The starting design was a 63-residue minibinder with three helices, set against a largely helical patch of NAA10, the catalytic subunit of N-terminal acetyltransferase A from Vigna.

Target: MVCIRKATVKDLLAMQACNLFCLPENYQMKYYFYHILSWPQLLYVAEDYNGRIVGYVLAKMEEETTDCHGHITSLAVLRTHRKLGLATKLMTAAQNAMEQVFGAEYVSLHVRKSNRAAFNLYTETLGYKIHDVEAKYYADGEDAYDMRKQLKGKQQHQQHHHHHHHHHHHHHHEHGGMCCSGEVKGNAKAT

Starting design: DDDDDFDEDDEEYLLKEMKKQAKDMKEELGFSESEVERMYNNYKKRSRSQQELILKLMKLMLR

Folding the sequences together gives this model.
């Protein structure tokens, strides 16, 4: 059994370890402190019955814009614990907190164009849409989709759009290891 | 230069030390002043026991 809960400062090393196992976009421990000191209610972990951290989400609120929105910095689930819906649960927890605590109107993220599993999770399960394509966003030169999801009012003007989802054969069990964004290359924090 | 200041309050000590850590993070990671201020203001709102734990862990993990 795996539980989703808010991260504490005691979880940061385990979150970094999970990131290193799962993703090529890695962050210094100072960046984890930046997140938990700035937006402690936007960090979540998946914890197994032995107390091990098997997944996380890092998220933040964007400060230097005129609208109020959040951003998913990074999302990962260990390969051994995929296909359990943990990525969806982690994302939902962060998104609910963005809306309920900070009043976010929408949430954004970046995903590699080649990461079909993550893209399908965001579009088919979580209701994200492509907002833009950012050329050479990642350090190796790969493009990113800039993706967004409306949060305020639970998409009150689109309740008959895609809020119901169509689950044809696609399942999202392989999505837990993707980087959503927050790679320093595209973030004003580092640049 | 502030190292020799007489600190009469544990709360002032913790806040002073957090300012030093935040400044170091700003220089290394390129944070703006507003990002540093947000971290510091949120730190001030935490309980003393959490402030002590956070600072202890930062000193251990960021050295």
């Amino acid at each position: 059994m795996v539980c989703i809960r808010k991260a504490t400062v005691k979880d940061l090393l385990a979150m970094q370890a999970c990131n290193l196992f799962c993703l090529p976009e890695n962050y210094q421990m100072k960046y984890y402190f930046y997140h938990i000191l700035s937006w402690p209610q936007l960090l979540y972990v998946a914890e197994d019955y032995n107390g091990r951290i098997v997944g996380y989400v890092l998220a933040k609120m964007e400060e230097e814009t005129t609208d109020c929105h959040g951003h998913i910095t990074s999302l990962a689930v260990l390969r051994t614990h995929r296909k359990l819906g943990l990525a969806t649960k982690l994302m939902t927890a962060a998104q609910n907190a963005m809306e309920q605590v900070f009043g976010a109107e929408y949430v954004s993220l970046h995903v590699r164009k080649s990461n079909r599993a993550a893209f399908n999770l965001y579009t088919e399960t979580l209701g994200y849409k492509i907002h833009d394509v950012e050329a050479k966003y990642y350090a190796d030169g790969e493009d990113a989709y800039d993706m967004r999801k409306q949060l305020k009012g639970k998409q009150q003007h689109q309740q008959h759009h895609h809020h119901h989802h169509h689950h044809h054969h696609h399942h999202h069990h392989e999505h837990g290891g993707m980087c959503c964004s927050g790679e320093v290359k595209g973030n004003a924090k580092a640049t | 230069d502030d190292d020799d200041d007489f600190d009469e309050d544990d709360e002032e000590y913790l806040l002073k030390e957090m300012k030093k850590q935040a400044k170091d993070m700003k220089e290394e990671l390129g944070f703006s002043e507003s990002e540093v201020e947000r971290m510091y203001n949120n730190y001030k709102k935490r309980s003393r026991s959490q402030q002590e734990l956070i600072l202890k862990l930062m000193k251990l993990m960021l050295r």

Binder helix 1 lay against target K30, F33 and Y34. Helix 2 ran past target Y34, L37, S38 and W39, while helix 3 covered target V9, K10, L13, M29, F33 and L37. All structures and changes in binding were computed, and none was checked experimentally. Each design was built on the best so far, the incumbent, and compared with it. Mutations always refer to the binder.

## Design 1: I54L, L62N

Binder I54 rested on target V9 and L37, and binder L62 on target M29, K30 and F33. The pair was predicted to bind far worse and was dropped. No reliable binding geometry emerged. Reshaping position 54 or making position 62 polar may have disturbed the hydrophobic face.

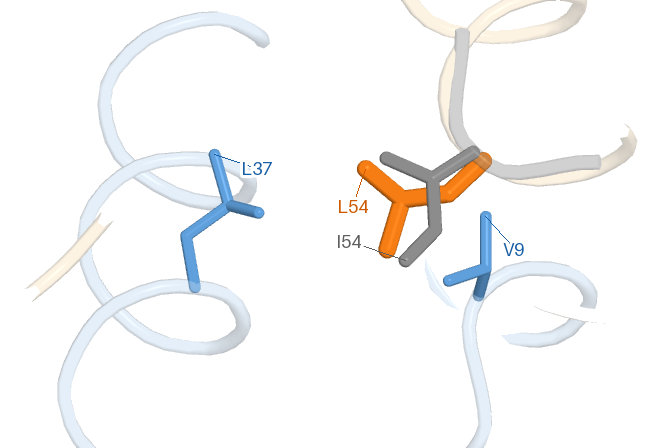
I54L near target V9 and L37, with the old side chain gray, the new one orange and target residues blue. Throughout, dashed lines are the polar contacts of just the one model drawn; the text follows the consensus of the predictions, so the two can differ.

## Design 2: S34R, Y43F

In helix 2, S34 grazed target E63 and E64, while Y43 had no stable target contact. This design came out ahead in the prediction and became the incumbent. Binder R34 lay against target E63 and hydrogen-bonded to its backbone; F43 made no lasting contact. A long, positive side chain plausibly suited this acidic loop, though neither mutation was tested alone.

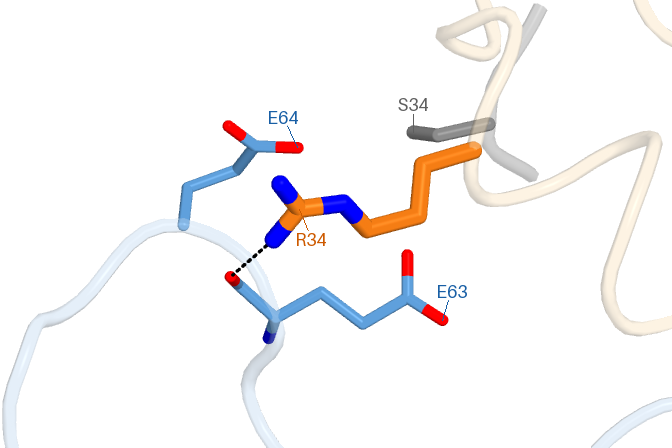
S34R beside target E63 and E64.

## Design 3: M18I, N42Q

Binder M18 brushed target L37, and binder N42 hydrogen-bonded to the backbone of target L37 and S38. The mutations were expected to reduce affinity and were not kept. I18 remained marginal, while Q42 leaned on target S38 without those hydrogen bonds. The extra methylene probably put the amide out of register.

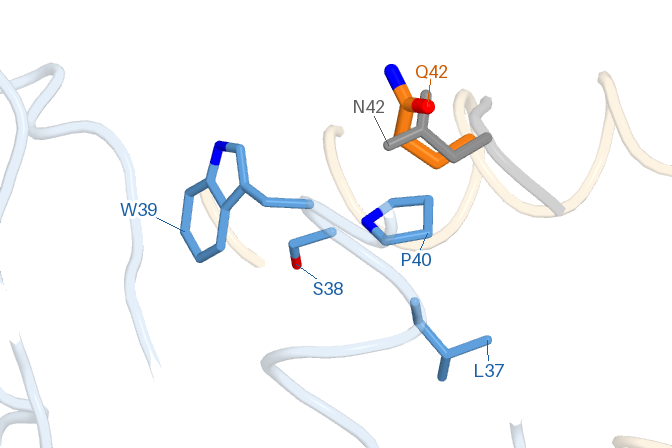
N42Q with target L37, S38, W39 and P40.

## Design 4: E35D, M39F

Binder E35 touched and hydrogen-bonded to target Y34, and binder M39 nestled against target Y34 and L37. The design underperformed badly in silico and was discarded. Its placement was too uncertain to assign contacts. Aspartate may have been too short, or phenylalanine too bulky and rigid.

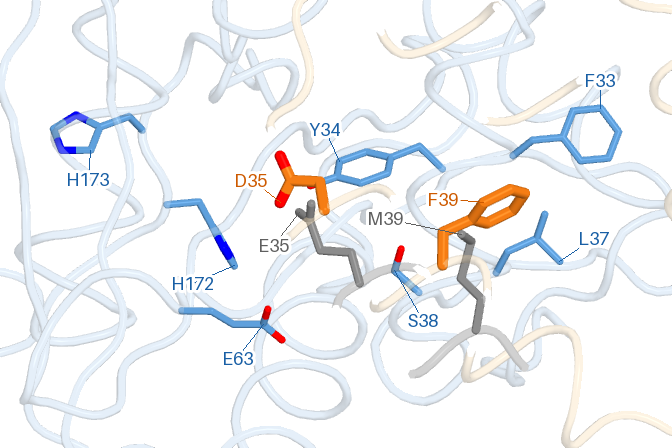
M39F and E35D near target F33, Y34, L37, S38 and E63.

## Design 5: R34T, M61I

Binder R34 engaged target E63, and binder M61 covered target L13, M29 and F33. Predicted binding was essentially unchanged, so the incumbent stayed. I61 kept the same partners, suggesting that another hydrophobe could serve there. T34 only skimmed target E64, which cast doubt on the arginine's importance.

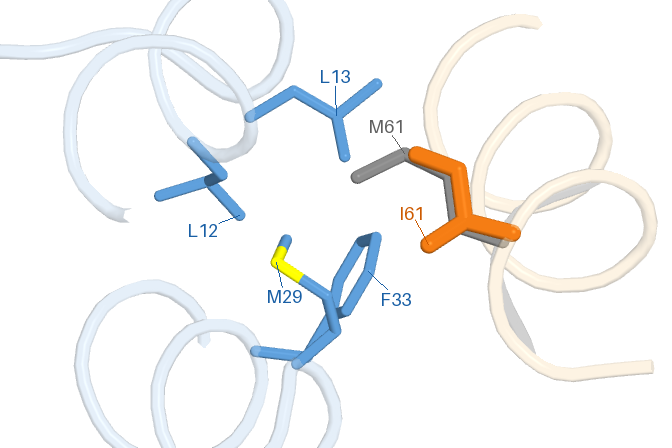
M61I among target L12, L13, M29 and F33.

## Design 6: L53I, L57A

Both helix 3 leucines sat on target V9 and K10. The result was level in the prediction, and neither mutation was retained. Binder I53 made only glancing contact with target V9, A57 touched target V9 and F33, and binder I54 lost target V9. This patch apparently tolerated less bulk with nonpolar replacements.

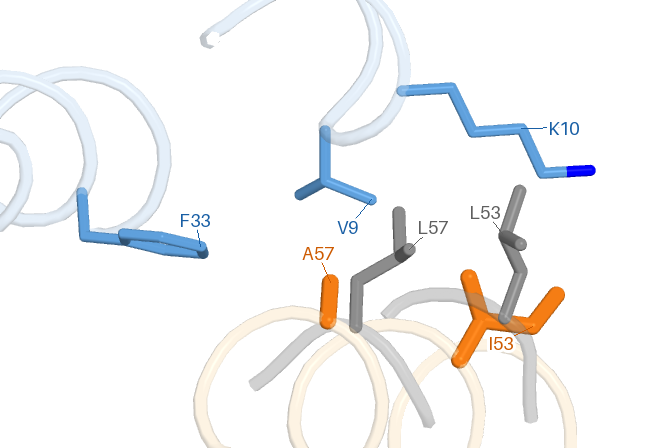
L57A and L53I facing target V9, K10 and F33.

## Design 7: L53R, L57R

The same leucines, over target V9 and K10, became arginines. This was predicted to weaken binding sharply, and the incumbent stood. No dependable pose was found. Positive charges beside a valine and a lysine probably brought both a desolvation cost and repulsion.

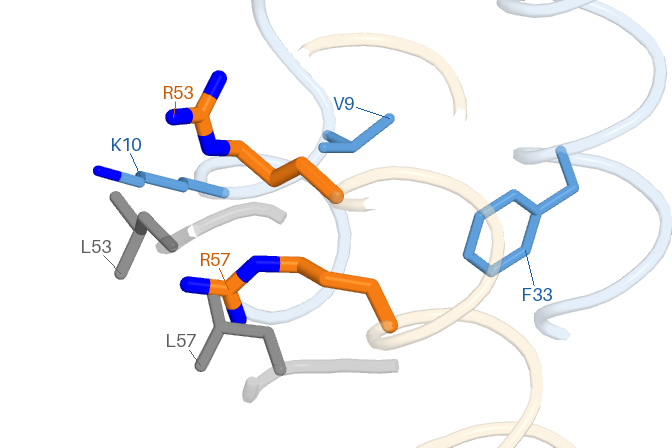
L57R and L53R near target V9, K10 and F33.

## Design 8: E35Q, M61Y

Binder E35 hydrogen-bonded to target Y34, and binder M61 contacted target L13, M29 and F33. The pair was expected to enhance affinity, and both mutations were carried forward. Q35 and Y61 kept their predecessors' partners, so contacts alone did not explain the gain. The ring may have filled the hydrophobic patch more fully, or glutamine may have eased repulsion near the target's acidic loop.

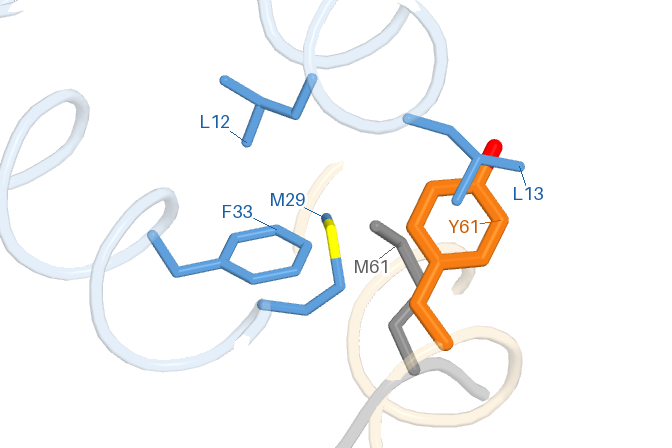
M61Y among target L12, L13, M29 and F33.

## Design 9: R34H, L62Q

Binder R34 met target E63, while binder L62 lay across target M29, K30 and F33. The design neither gained nor lost in silico and was set aside. H34 merely brushed target E63 and E64, Q62 grazed target K30, and binder L57 traded target K10 for F33. Both mutated positions seemed forgiving, hinting that design 1 suffered from I54L or from asparagine specifically.

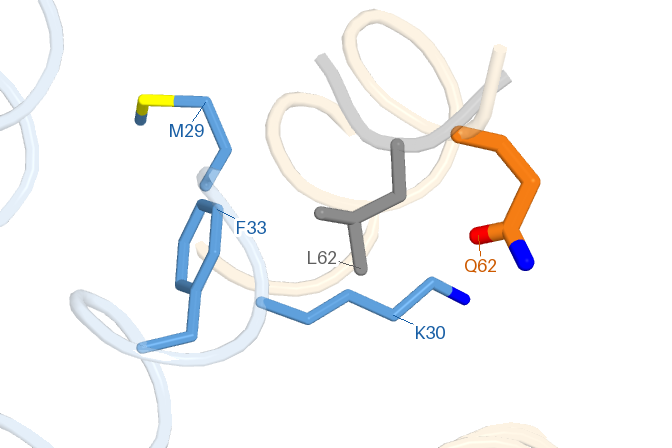
L62Q beside target M29, K30 and F33.

## Design 10: M39E, R46F

Binder M39 sat against target Y34 and L37, and binder R46 hydrogen-bonded to the backbone of target I36. This design came out far behind in the prediction and was dropped. It had no well-defined bound position. Glutamate likely fitted poorly against nonpolar surface, and phenylalanine's side chain could not donate a hydrogen bond.

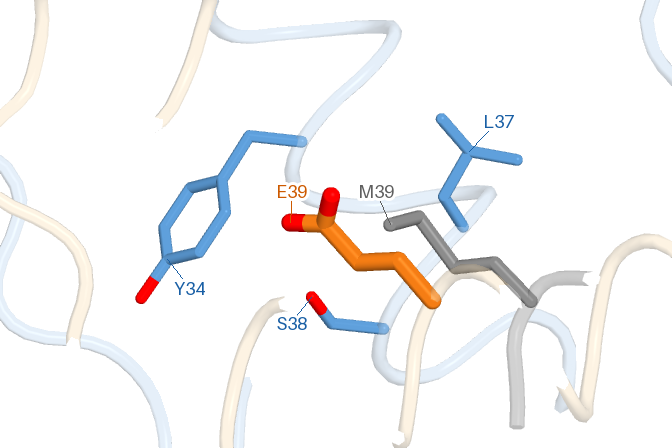
M39E near target Y34, L37 and S38.

## Design 11: M25Y, Y61R

Binder M25 spanned target K30, F33 and Y34, and binder Y61 covered target L13, M29 and F33. A large drop in affinity was predicted, leaving the incumbent in place. Y25 kept only target K30, R61 had no persistent contact, and binder L62 lost target M29 and K30. Both mutated positions let go of target F33, a likely source of the loss.

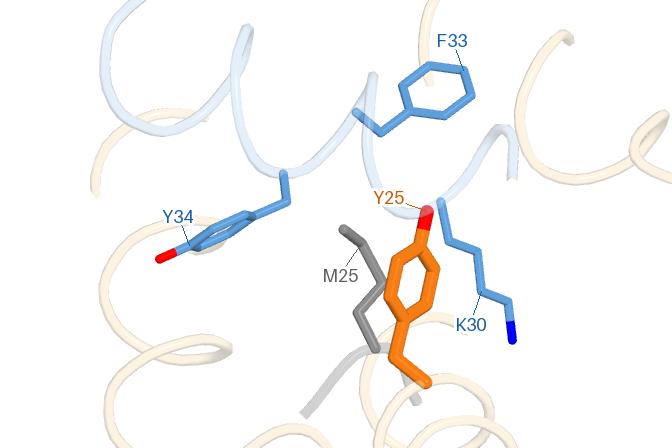
M25Y with target K30, F33 and Y34.

## Design 12: R38A, L57M

Binder R38 rested on target S38 and W39 and formed a salt bridge with target E63; binder L57 contacted target V9 and K10. The pair was predicted to bind worse and was rejected. M57 added target F33, but A38 scarcely reached target E63, and binder N42 lost its hydrogen bond to target L37. New hydrogen bonds from binder Q35 and Y61 apparently could not offset removing the arginine.

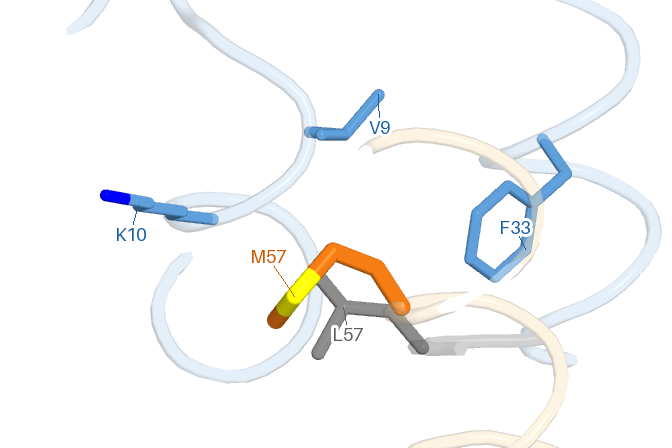
L57M facing target V9, K10 and F33.

## Design 13: K20I, A22L

Neither K20 nor A22, in helix 1, had a stable target contact. The design outperformed the incumbent in silico and replaced it. Binder I20 still made no lasting contact, and L22 just reached target L37. Elsewhere, binder Q35 gained packing and a hydrogen bond with target E63, and binder M39 added target S38. The benefit may have been indirect, through how the helices settled together.

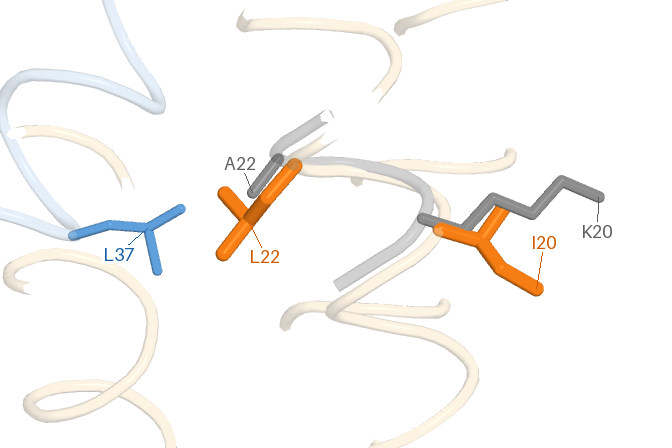
A22L and K20I, shown with target L37.

## Design 14: M25L, M39N

Binder M25 touched target K30, F33 and Y34, and binder M39 touched target Y34, L37 and S38. The mutations were expected to reduce affinity greatly and were discarded. L25 retained only target K30. N39 hydrogen-bonded to the side chain and backbone of target S38 but left Y34 and L37. Those polar bonds seemed a poor exchange for the methionines' flexible, nonpolar reach.

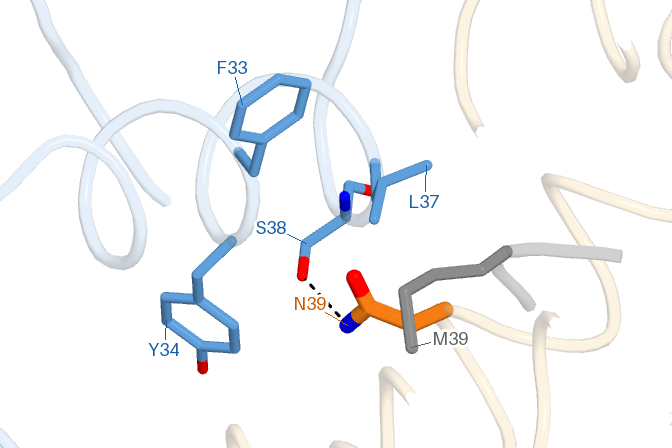
M39N near target F33, Y34, L37 and S38.

## Design 15: D10E, L55V

Binder D10 and L55 both lacked regular contact with the target. Predicted affinity held steady, and the incumbent remained. Neither replacement engaged the target, although binder L57 lost target K10. Conservative changes off the interface apparently mattered little.

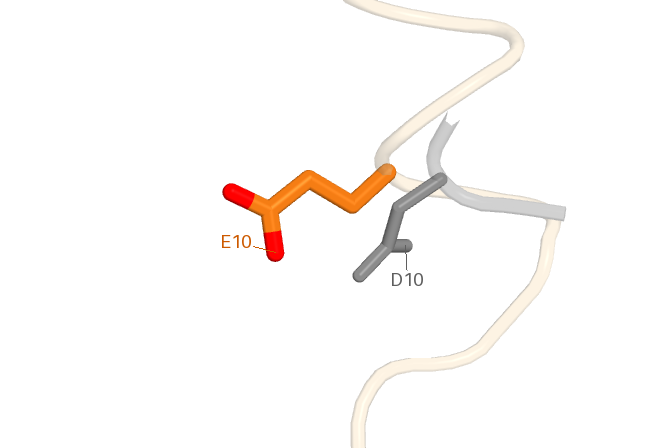
D10E, with no target residue close enough to draw.

## What the predictions favored

Design 13 was the best overall, carrying K20I, A22L, S34R, E35Q, Y43F and M61Y. It had a confidently modelled interface and was predicted to bind far better than the start.

Final design: DDDDDFDEDDEEYLLKEMKIQLKDMKEELGFSERQVERMYNNFKKRSRSQQELILKLMKLYLR

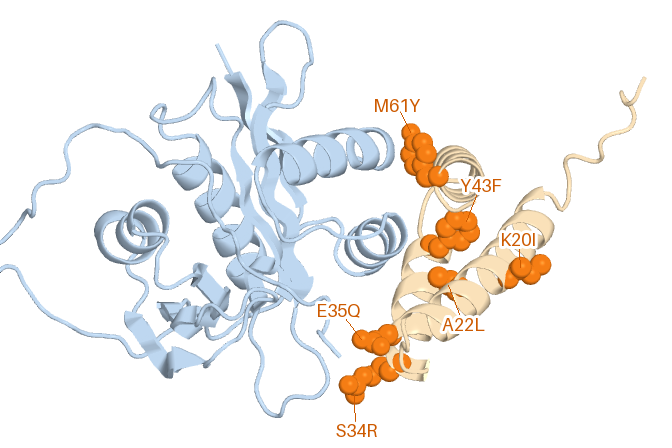
The final complex, with the target pale blue, the binder pale orange and side chains that differ from the start as orange spheres.

The predictions favored hydrophobic cover over target V9, L13, M29, F33, Y34 and L37. The binder supplied it through methionines at 25, 39 and 58, isoleucine at 54, nonpolar residues at 53 and 57, and a hydrophobic or aromatic residue at 61. Around this core, the best design used binder N42 and R46 to bind target backbone, Q35 to link target Y34 and E63, R38 to pair with target E63, and E28 to pair with target K30. Binder R34 ultimately paired with target E64, but positions 34 and 62 tolerated substitution.

Because mutations came in pairs, individual effects remained inferences. The predictions argued against replacing M25 or M39, putting charge at 53, 57 or 61, lengthening N42, or truncating R38.